Q: The target is 2-phospho-L-lactate guanylyltransferase from Methanoculleus marisnigri.

Target sequence: MYFHALIPFKPVNPKTRLSCILNQEEREAFARAMLEDVIAAVQKSGCSATLLCTHSFKHENALVAVRTEPLNDAINWALGQFHCPALIIMGDIPLVTAGDIQRLIRTEKDMSIVPGRGGGTNIIFLKKPRCFRADYYGASFLDHMRIAEECGFSVEVIDSFRMSTDIDEKEDLVEILIHGKGRRSREYLENSGFSIALDEKGRVGVQRDPHEEAL

Starting minibinder: MKDYGGLTKAQVKRLLDAYKAKAKRLDPSLTPDGLKVNSVQDGDTLIISVAAQFADKDGELAALLGSRIEVSADASEAEVNAAVDAAIKELN

In silico complex, binder last:
Amino acid sequence: MYFHALIPFKPVNPKTRLSCILNQEEREAFARAMLEDVIAAVQKSGCSATLLCTHSFKHENALVAVRTEPLNDAINWALGQFHCPALIIMGDIPLVTAGDIQRLIRTEKDMSIVPGRGGGTNIIFLKKPRCFRADYYGASFLDHMRIAEECGFSVEVIDSFRMSTDIDEKEDLVEILIHGKGRRSREYLENSGFSIALDEKGRVGVQRDPHEEAL
Amino acid sequence: MKDYGGLTKAQVKRLLDAYKAKAKRLDPSLTPDGLKVNSVQDGDTLIISVAAQFADKDGELAALLGSRIEVSADASEAEVNAAVDAAIKELN
């Protein structure tokens, strides 16, 4: 069955919650490394992707559509253009695997969905994308479940550590360093001087060694 | 492997021509705006994804069309051509 991935991506000034430990250029490179991990998982599942970008962007292995409106508006506009099942997958889940994606697309339901940490939504698979309206603000997982009911869609909820681990804050970086062997996002962090460290209370976190660039 | 991950340029052109025909049935004003071919080998199977974007007269994305082709990793050109024929038939 043919399906197509839609990956929202902000190439300029992404991941501002990481500003405490990454400058803008570094956040752009790190967000790109995470995006590459997601694209690789999508491609390994045997799927092509369109990057729905807020700015002009080029990618060797993915199609690009540029939209400057807010996330909900851009995604819902893009869903109107689908003539096949749609996989909406966030670009900040670098631990995702091709097998994870294959679980989502094999659903017997109209839709499958993966919640994010903190009540968000990391992945939606839609057999009928033009009949759905996404809403990513607030407690979006619960809102998407309500929207699916209103559309008459049956839903499969799929939970996994890898699919539900979105990377937004410094505390999230530990998950890449532990579980991200072979990922471009982990390679980026290690080359940038990140390592596992314990805080004063013995909690596992990250630290960053001084690097060559002036701070 | 040719330029397109296990498809020849001629095979890709056949798929793109079929996508153009379907896009024209949706809206005669649509024009091609991008094409990507991706492939992955999963054991003895080669999985090929072909995706095409079409734009409206304002240059904005207006349709997404494509095919997923699964063949033996050692498939002959004739077997790949048959899979391309089947993918074209599946376009509604």

A: Every structure and binding outcome here is computed rather than measured.

Q: Should the binder mutation Leu64Ile go into affinity maturation?

A: Yes, it is predicted to boost binding, and the variant becomes the current lead. On the binder's third strand, both side chains rest against target His4 and Phe82, and the backbone hydrogen bond to target Gln81 persists. Isoleucine may fit more snugly, but the unchanged contacts don't explain the gain.

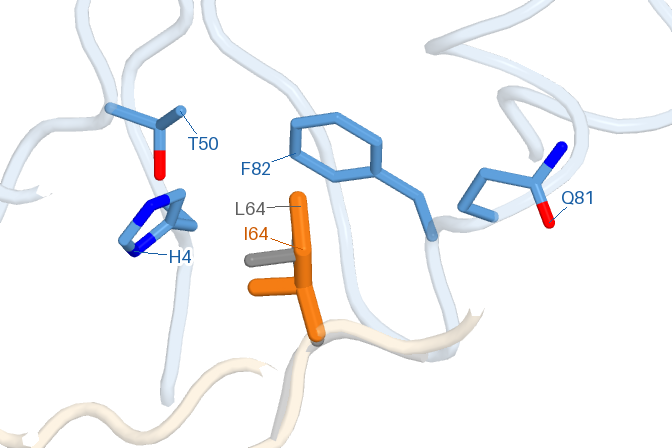
Leu64Ile, with the old side chain gray, the new one orange, and target His4, Thr50, Gln81 and Phe82 blue. Dashes in these pictures mark polar contacts in a single prediction; only those that persist from model to model count as bonds in the text.

Q: I need a binder at least as good as the current lead. Does Lys36Leu clear that bar?

A: Yes, its predicted binding is slightly better, so it is kept. This first-strand lysine hydrogen-bonds to the backbone of target Glu60. Leucine gives that up, keeps touching target Asn61, Ala62 and Leu63, and adds Ser48, although binder Ser49 loses its bond to that serine's backbone. Compact packing may offset the lost bonds.

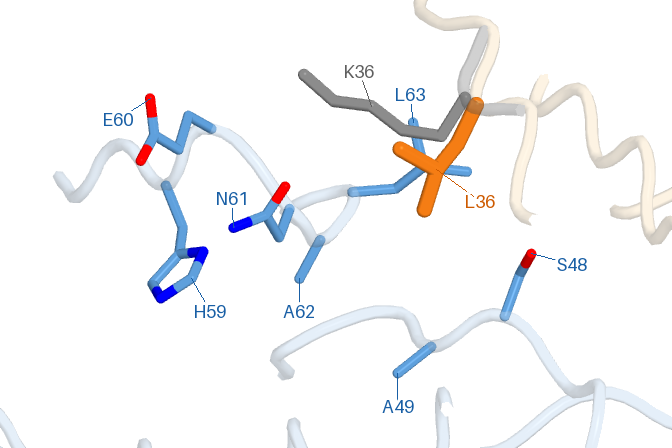
Lys36Leu beside target Ser48, Glu60, Asn61, Ala62 and Leu63.

Q: Can I order Ser49Thr without worrying about losing binding?

A: Yes, binding is expected to hold steady, though the current lead stays unchanged. Both residues offer a hydroxyl from the second strand and hydrogen-bond to target Ser48. Packing moves from target Cys47 to Tyr2, apparently an even trade.

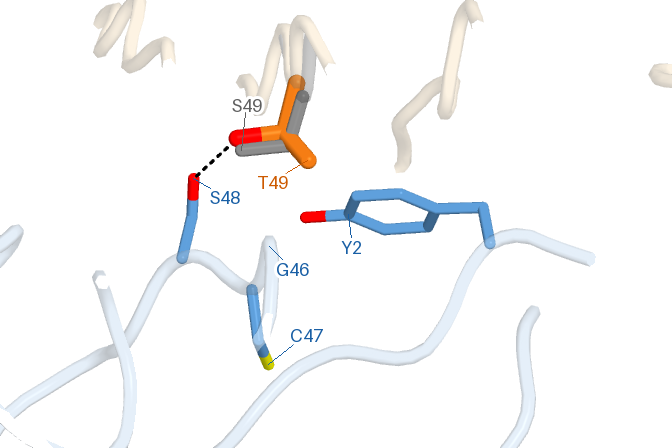
Ser49Thr with target Tyr2, Gly46, Cys47 and Ser48.

Q: Does the Gln53Glu variant lose affinity for the target?

A: Yes, predicted affinity falls, so glutamine stays. Either second-strand residue hydrogen-bonds to target Thr50 and touches Leu63, but glutamate loses the bond to the backbone of target Val64. That bond probably needs the amide's hydrogen donor, which a carboxylate lacks. Contacts also shift elsewhere.

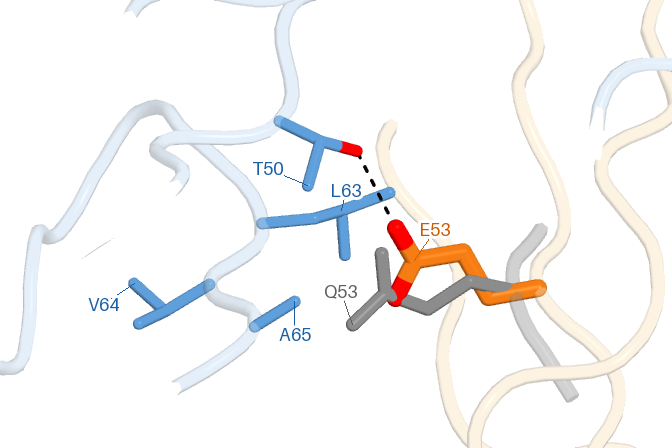
Gln53Glu near target Thr50, Leu63, Val64 and Ala65.

Q: If the current lead acquires Val50Phe, which direction would binding move?

A: Downward, the prediction says, so valine remains. Both residues only graze target Tyr2 from the second strand. The bulky ring adds no real contact and may disturb its neighbours, since binder Ser49 loses its hydrogen bond to target Ser48.

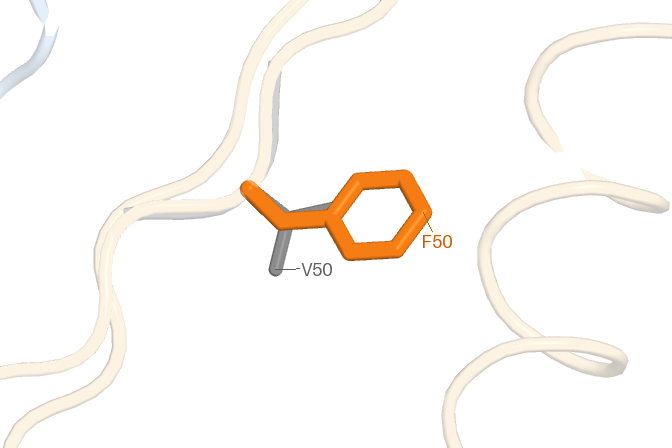
Val50Phe, with no target residue close enough to draw.

Q: If we swap in Leu61Glu and Ser67Ile, does the binder hold on any differently?

A: Yes, its modelled hold is far weaker, and neither is kept. Loop residue Leu61 lies against target Ala65, Trp77 and Gln81. Glutamate loses the Gln81 contact and brings charge to a largely nonpolar patch, a plausible cost. Third-strand position 67 only brushes target Tyr2 either way, while binder Gln53 loses its contacts with target Thr50 and Leu63. The round doesn't separate the mutations' effects.

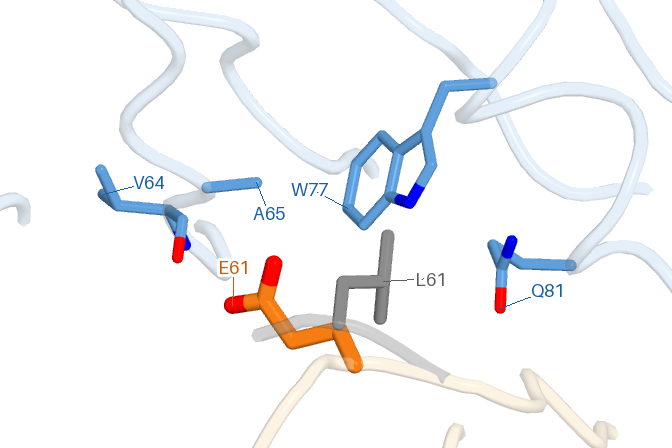
Leu61Glu beside target Val64, Ala65, Trp77 and Gln81.

Q: Should Asn38Ser, Ser49Asn and Ile64Leu go into affinity maturation together?

A: No, the prediction is that they probably undermine binding, so the current lead stands. On the first strand, the shorter Ser38 loses asparagine's hydrogen bond to the backbone of target Gln43. Binder Asn49 keeps serine's contacts and adds target Tyr2 and Gly46. Leu64 undoes the earlier favourable mutation and loses a backbone bond to target His83 that the current lead makes. Any of them could contribute.

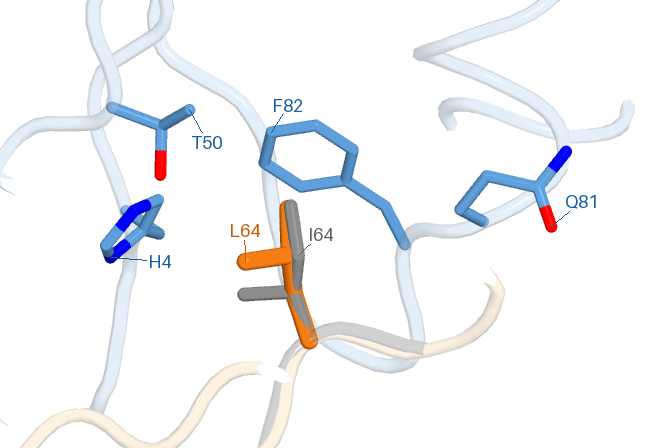
Ile64Leu with target His4, Thr50, Gln81 and Phe82.

Q: Does a variant with Leu26Ile and Leu61Phe at least match the current lead?

A: Yes, it surpasses it in predicted binding, and both mutations carry forward. Binder Phe61 keeps leucine's contacts with target Ala65, Trp77 and Gln81 and also reaches Ala78 and Phe82. Position 26, in the first helix, touches target His83 as before, though binder Ile64 loses its backbone bond there. A larger ring filling an aromatic patch is the likely explanation, but neither mutation is tested alone.

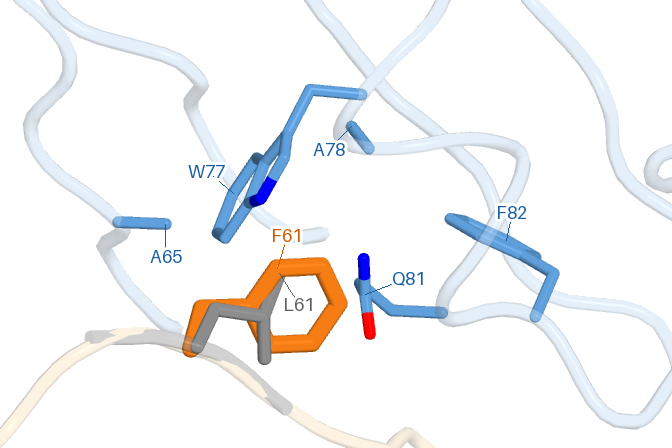
Leu61Phe among target Ala65, Trp77, Ala78, Gln81 and Phe82.

Q: Can I safely order Leu36Thr with Ala51Ser?

A: Yes, computed binding stays about level, though the pair is not adopted. The smaller Thr36 keeps target Leu63 but lets go of Ser48, Asn61 and Ala62. On the second strand, Ser51 hydrogen-bonds to target Tyr2 and His4, which alanine hardly reaches. Gains and losses may cancel.

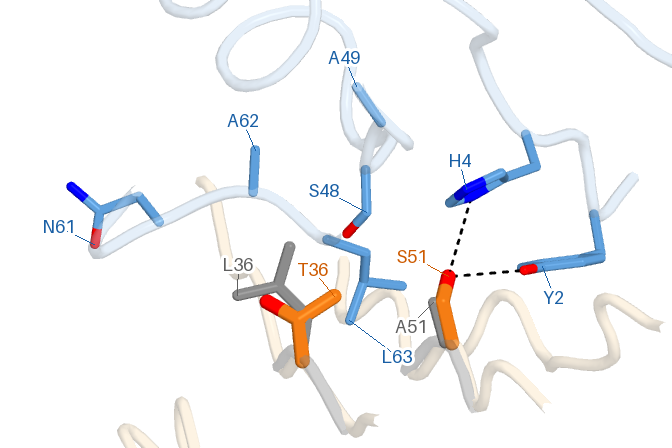
Leu36Thr and Ala51Ser with target Tyr2, His4, Ser48, Asn61, Ala62 and Leu63.

Q: Does combining Gly5Leu, Leu35Glu and Ser49Thr cost affinity?

A: No, predicted affinity rises slightly, making this the current lead. Loop position 5 has no lasting target contact before or after, and first-strand position 35 still only skims target Leu63. Binder Thr49 trades target Cys47 and Ser48 for packing against Tyr2 and a hydrogen bond to the Gly46 backbone. Binder Ala51, Glu60 and Arg68 gain packing, while Ile64 loses its backbone bond to target Gln81. Ser49Thr alone is neutral in the earlier round, so the source of the gain is unclear.

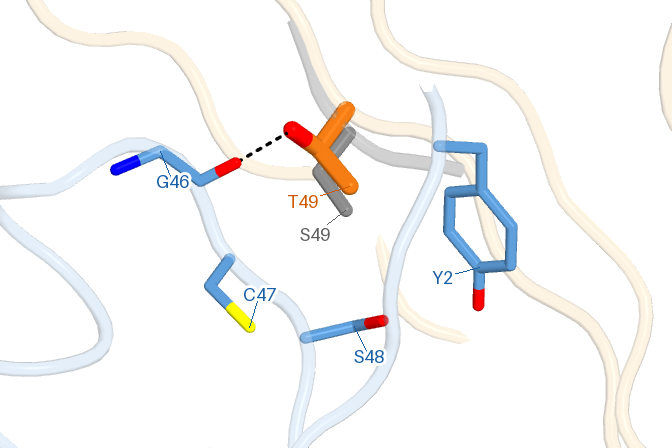
Ser49Thr beside target Tyr2, Gly46, Cys47 and Ser48.

Q: Suppose the current lead acquires Ala51Ser, Phe61Ser and Gly66Trp. Which way would binding move?

A: Sharply downward in the prediction, so all are dropped. Binder Ser61 gains backbone hydrogen bonds to target Val66 and Arg67 but loses Ala78, Gln81 and Phe82. Binder Ser51 loses alanine's packing against target Tyr2. On the third strand, Trp66 presses against target Tyr2, Phe82 and Cys84, where glycine makes little contact, and the whole binder shifts. Removing one ring and wedging in another could both hurt.

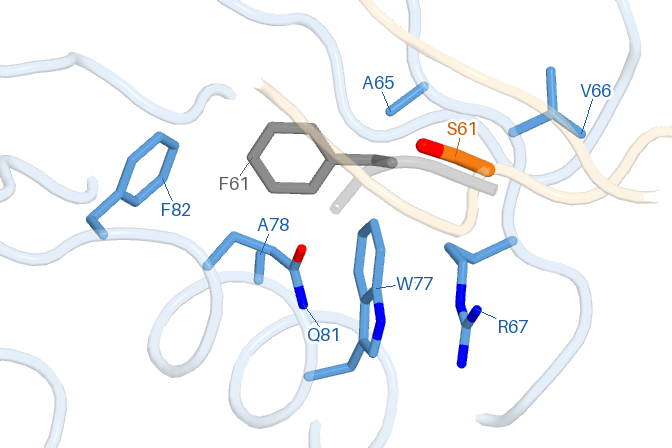
Phe61Ser with target Ala65, Val66, Arg67, Trp77, Ala78, Gln81 and Phe82.

Q: If we swap in Arg68Lys, does the binder's grip change?

A: Yes, it is predicted to loosen, so arginine stays. From the third strand, Arg68 lies against target Met1, Tyr2 and Phe3 and hydrogen-bonds to the backbones of target Ser45 and Gly46. Lysine keeps the charge but makes only glancing contact, suggesting that the site needs arginine's flat, donor-rich guanidinium group.

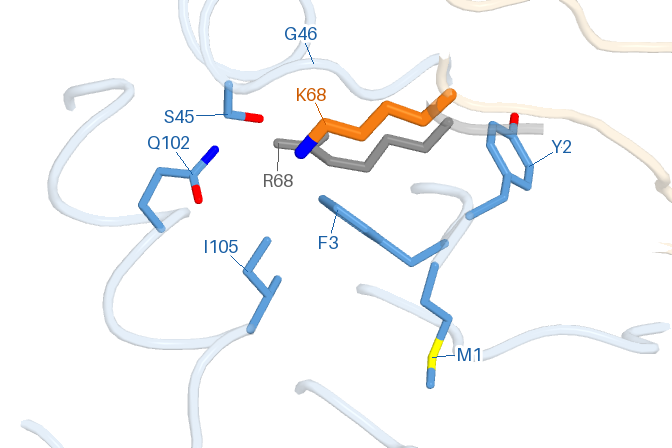
Arg68Lys near target Met1, Tyr2, Phe3, Ser45 and Gly46.

Q: Should Leu36His go into affinity maturation?

A: It is optional, as predicted binding seems unaffected, and leucine is retained. Histidine adds hydrogen bonds to target Gln43, Ser48 and Asn61, keeps Leu63 and loses Ala62. Binder Asp42 also gains a salt bridge to target Arg106. These polar bonds may only repay the cost of displacing water.

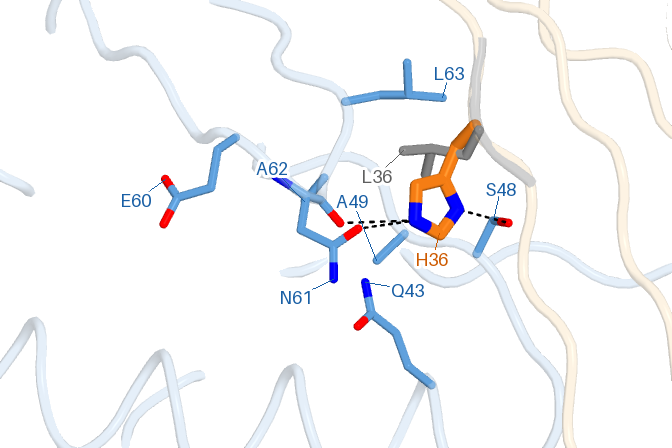
Leu36His among target Gln43, Ser48, Asn61, Ala62 and Leu63.

Q: Is the Glu35Ile variant at least as good as the current lead?

A: Yes, it matches it in modelled binding, without replacing it. Both side chains scarcely reach target Leu63, which may be why exchanging a charge for a hydrocarbon matters little. Losses elsewhere, including binder Asn38's bond to the backbone of target Gln43, bring no clear penalty.

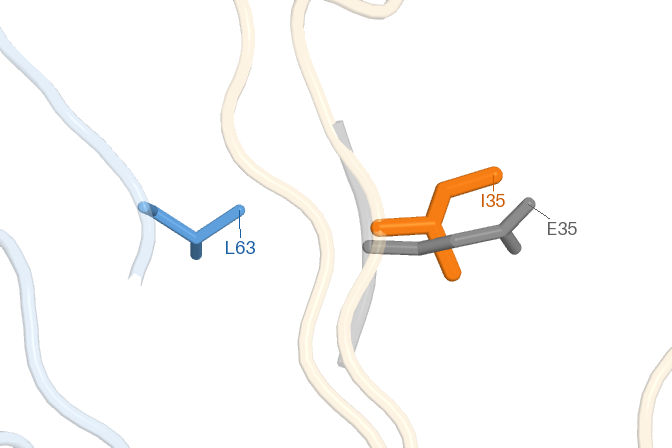
Glu35Ile beside target Leu63.

Q: Can I order Asp42Ser without sacrificing binding?

A: Yes, binding is expected to stay about the same, and the current lead keeps aspartate. This first-strand residue only grazes target Gln102, and serine makes no consistent contact, so there seems little to lose.

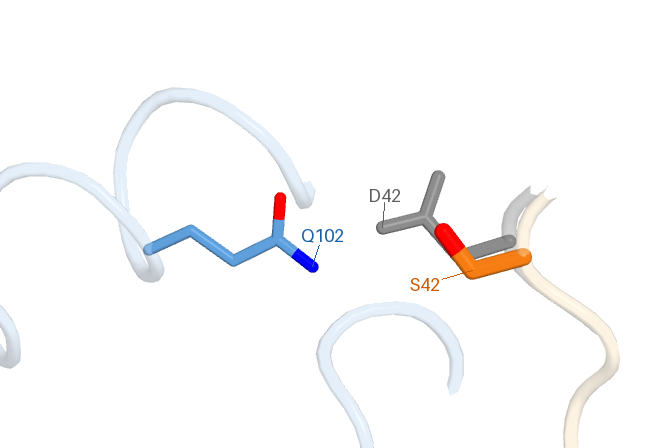
Asp42Ser near target Gln102.

Q: Which design comes out best overall?

A: The one carrying Gly5Leu, Leu26Ile, Leu35Glu, Lys36Leu, Ser49Thr, Leu61Phe and Leu64Ile. It is predicted to bind far better than the starting design, with a confidently modelled interface.

Final sequence: MKDYLGLTKAQVKRLLDAYKAKAKRIDPSLTPDGELVNSVQDGDTLIITVAAQFADKDGEFAAILGSRIEVSADASEAEVNAAVDAAIKELN

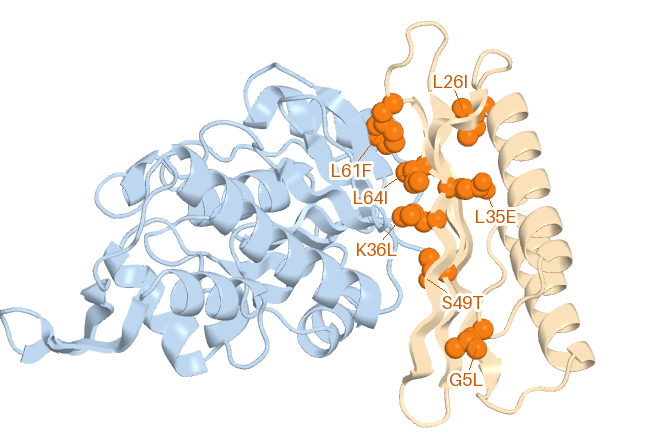
The final complex, with the target pale blue, the binder pale orange and side chains that differ from the start as orange spheres.

Q: What does this target want from a binder?

A: The predictions favor hydrophobic packing supported by specific hydrogen bonds. At binder position 61, they point to phenylalanine against the patch around target Trp77 and Phe82, although that position only changes alongside others. At 64, they prefer isoleucine to leucine against target His4 and Phe82. Binder Gln53 and Arg68 supply donors to the target's backbone that glutamate and lysine, respectively, fail to replace.

Binder position 36 slightly prefers leucine to lysine and tolerates histidine, while 49 accepts serine or threonine. Binder Asn38 bonds to target Gln43, and binder Glu60 pairs with target Arg67, though neither contribution is isolated. Peripheral binder positions 35 and 42 look permissive.

The predictions argue against removing the donors at 53 and 68 or placing phenylalanine at 50. They also disfavor the combinations that put a charged or small polar residue at 61.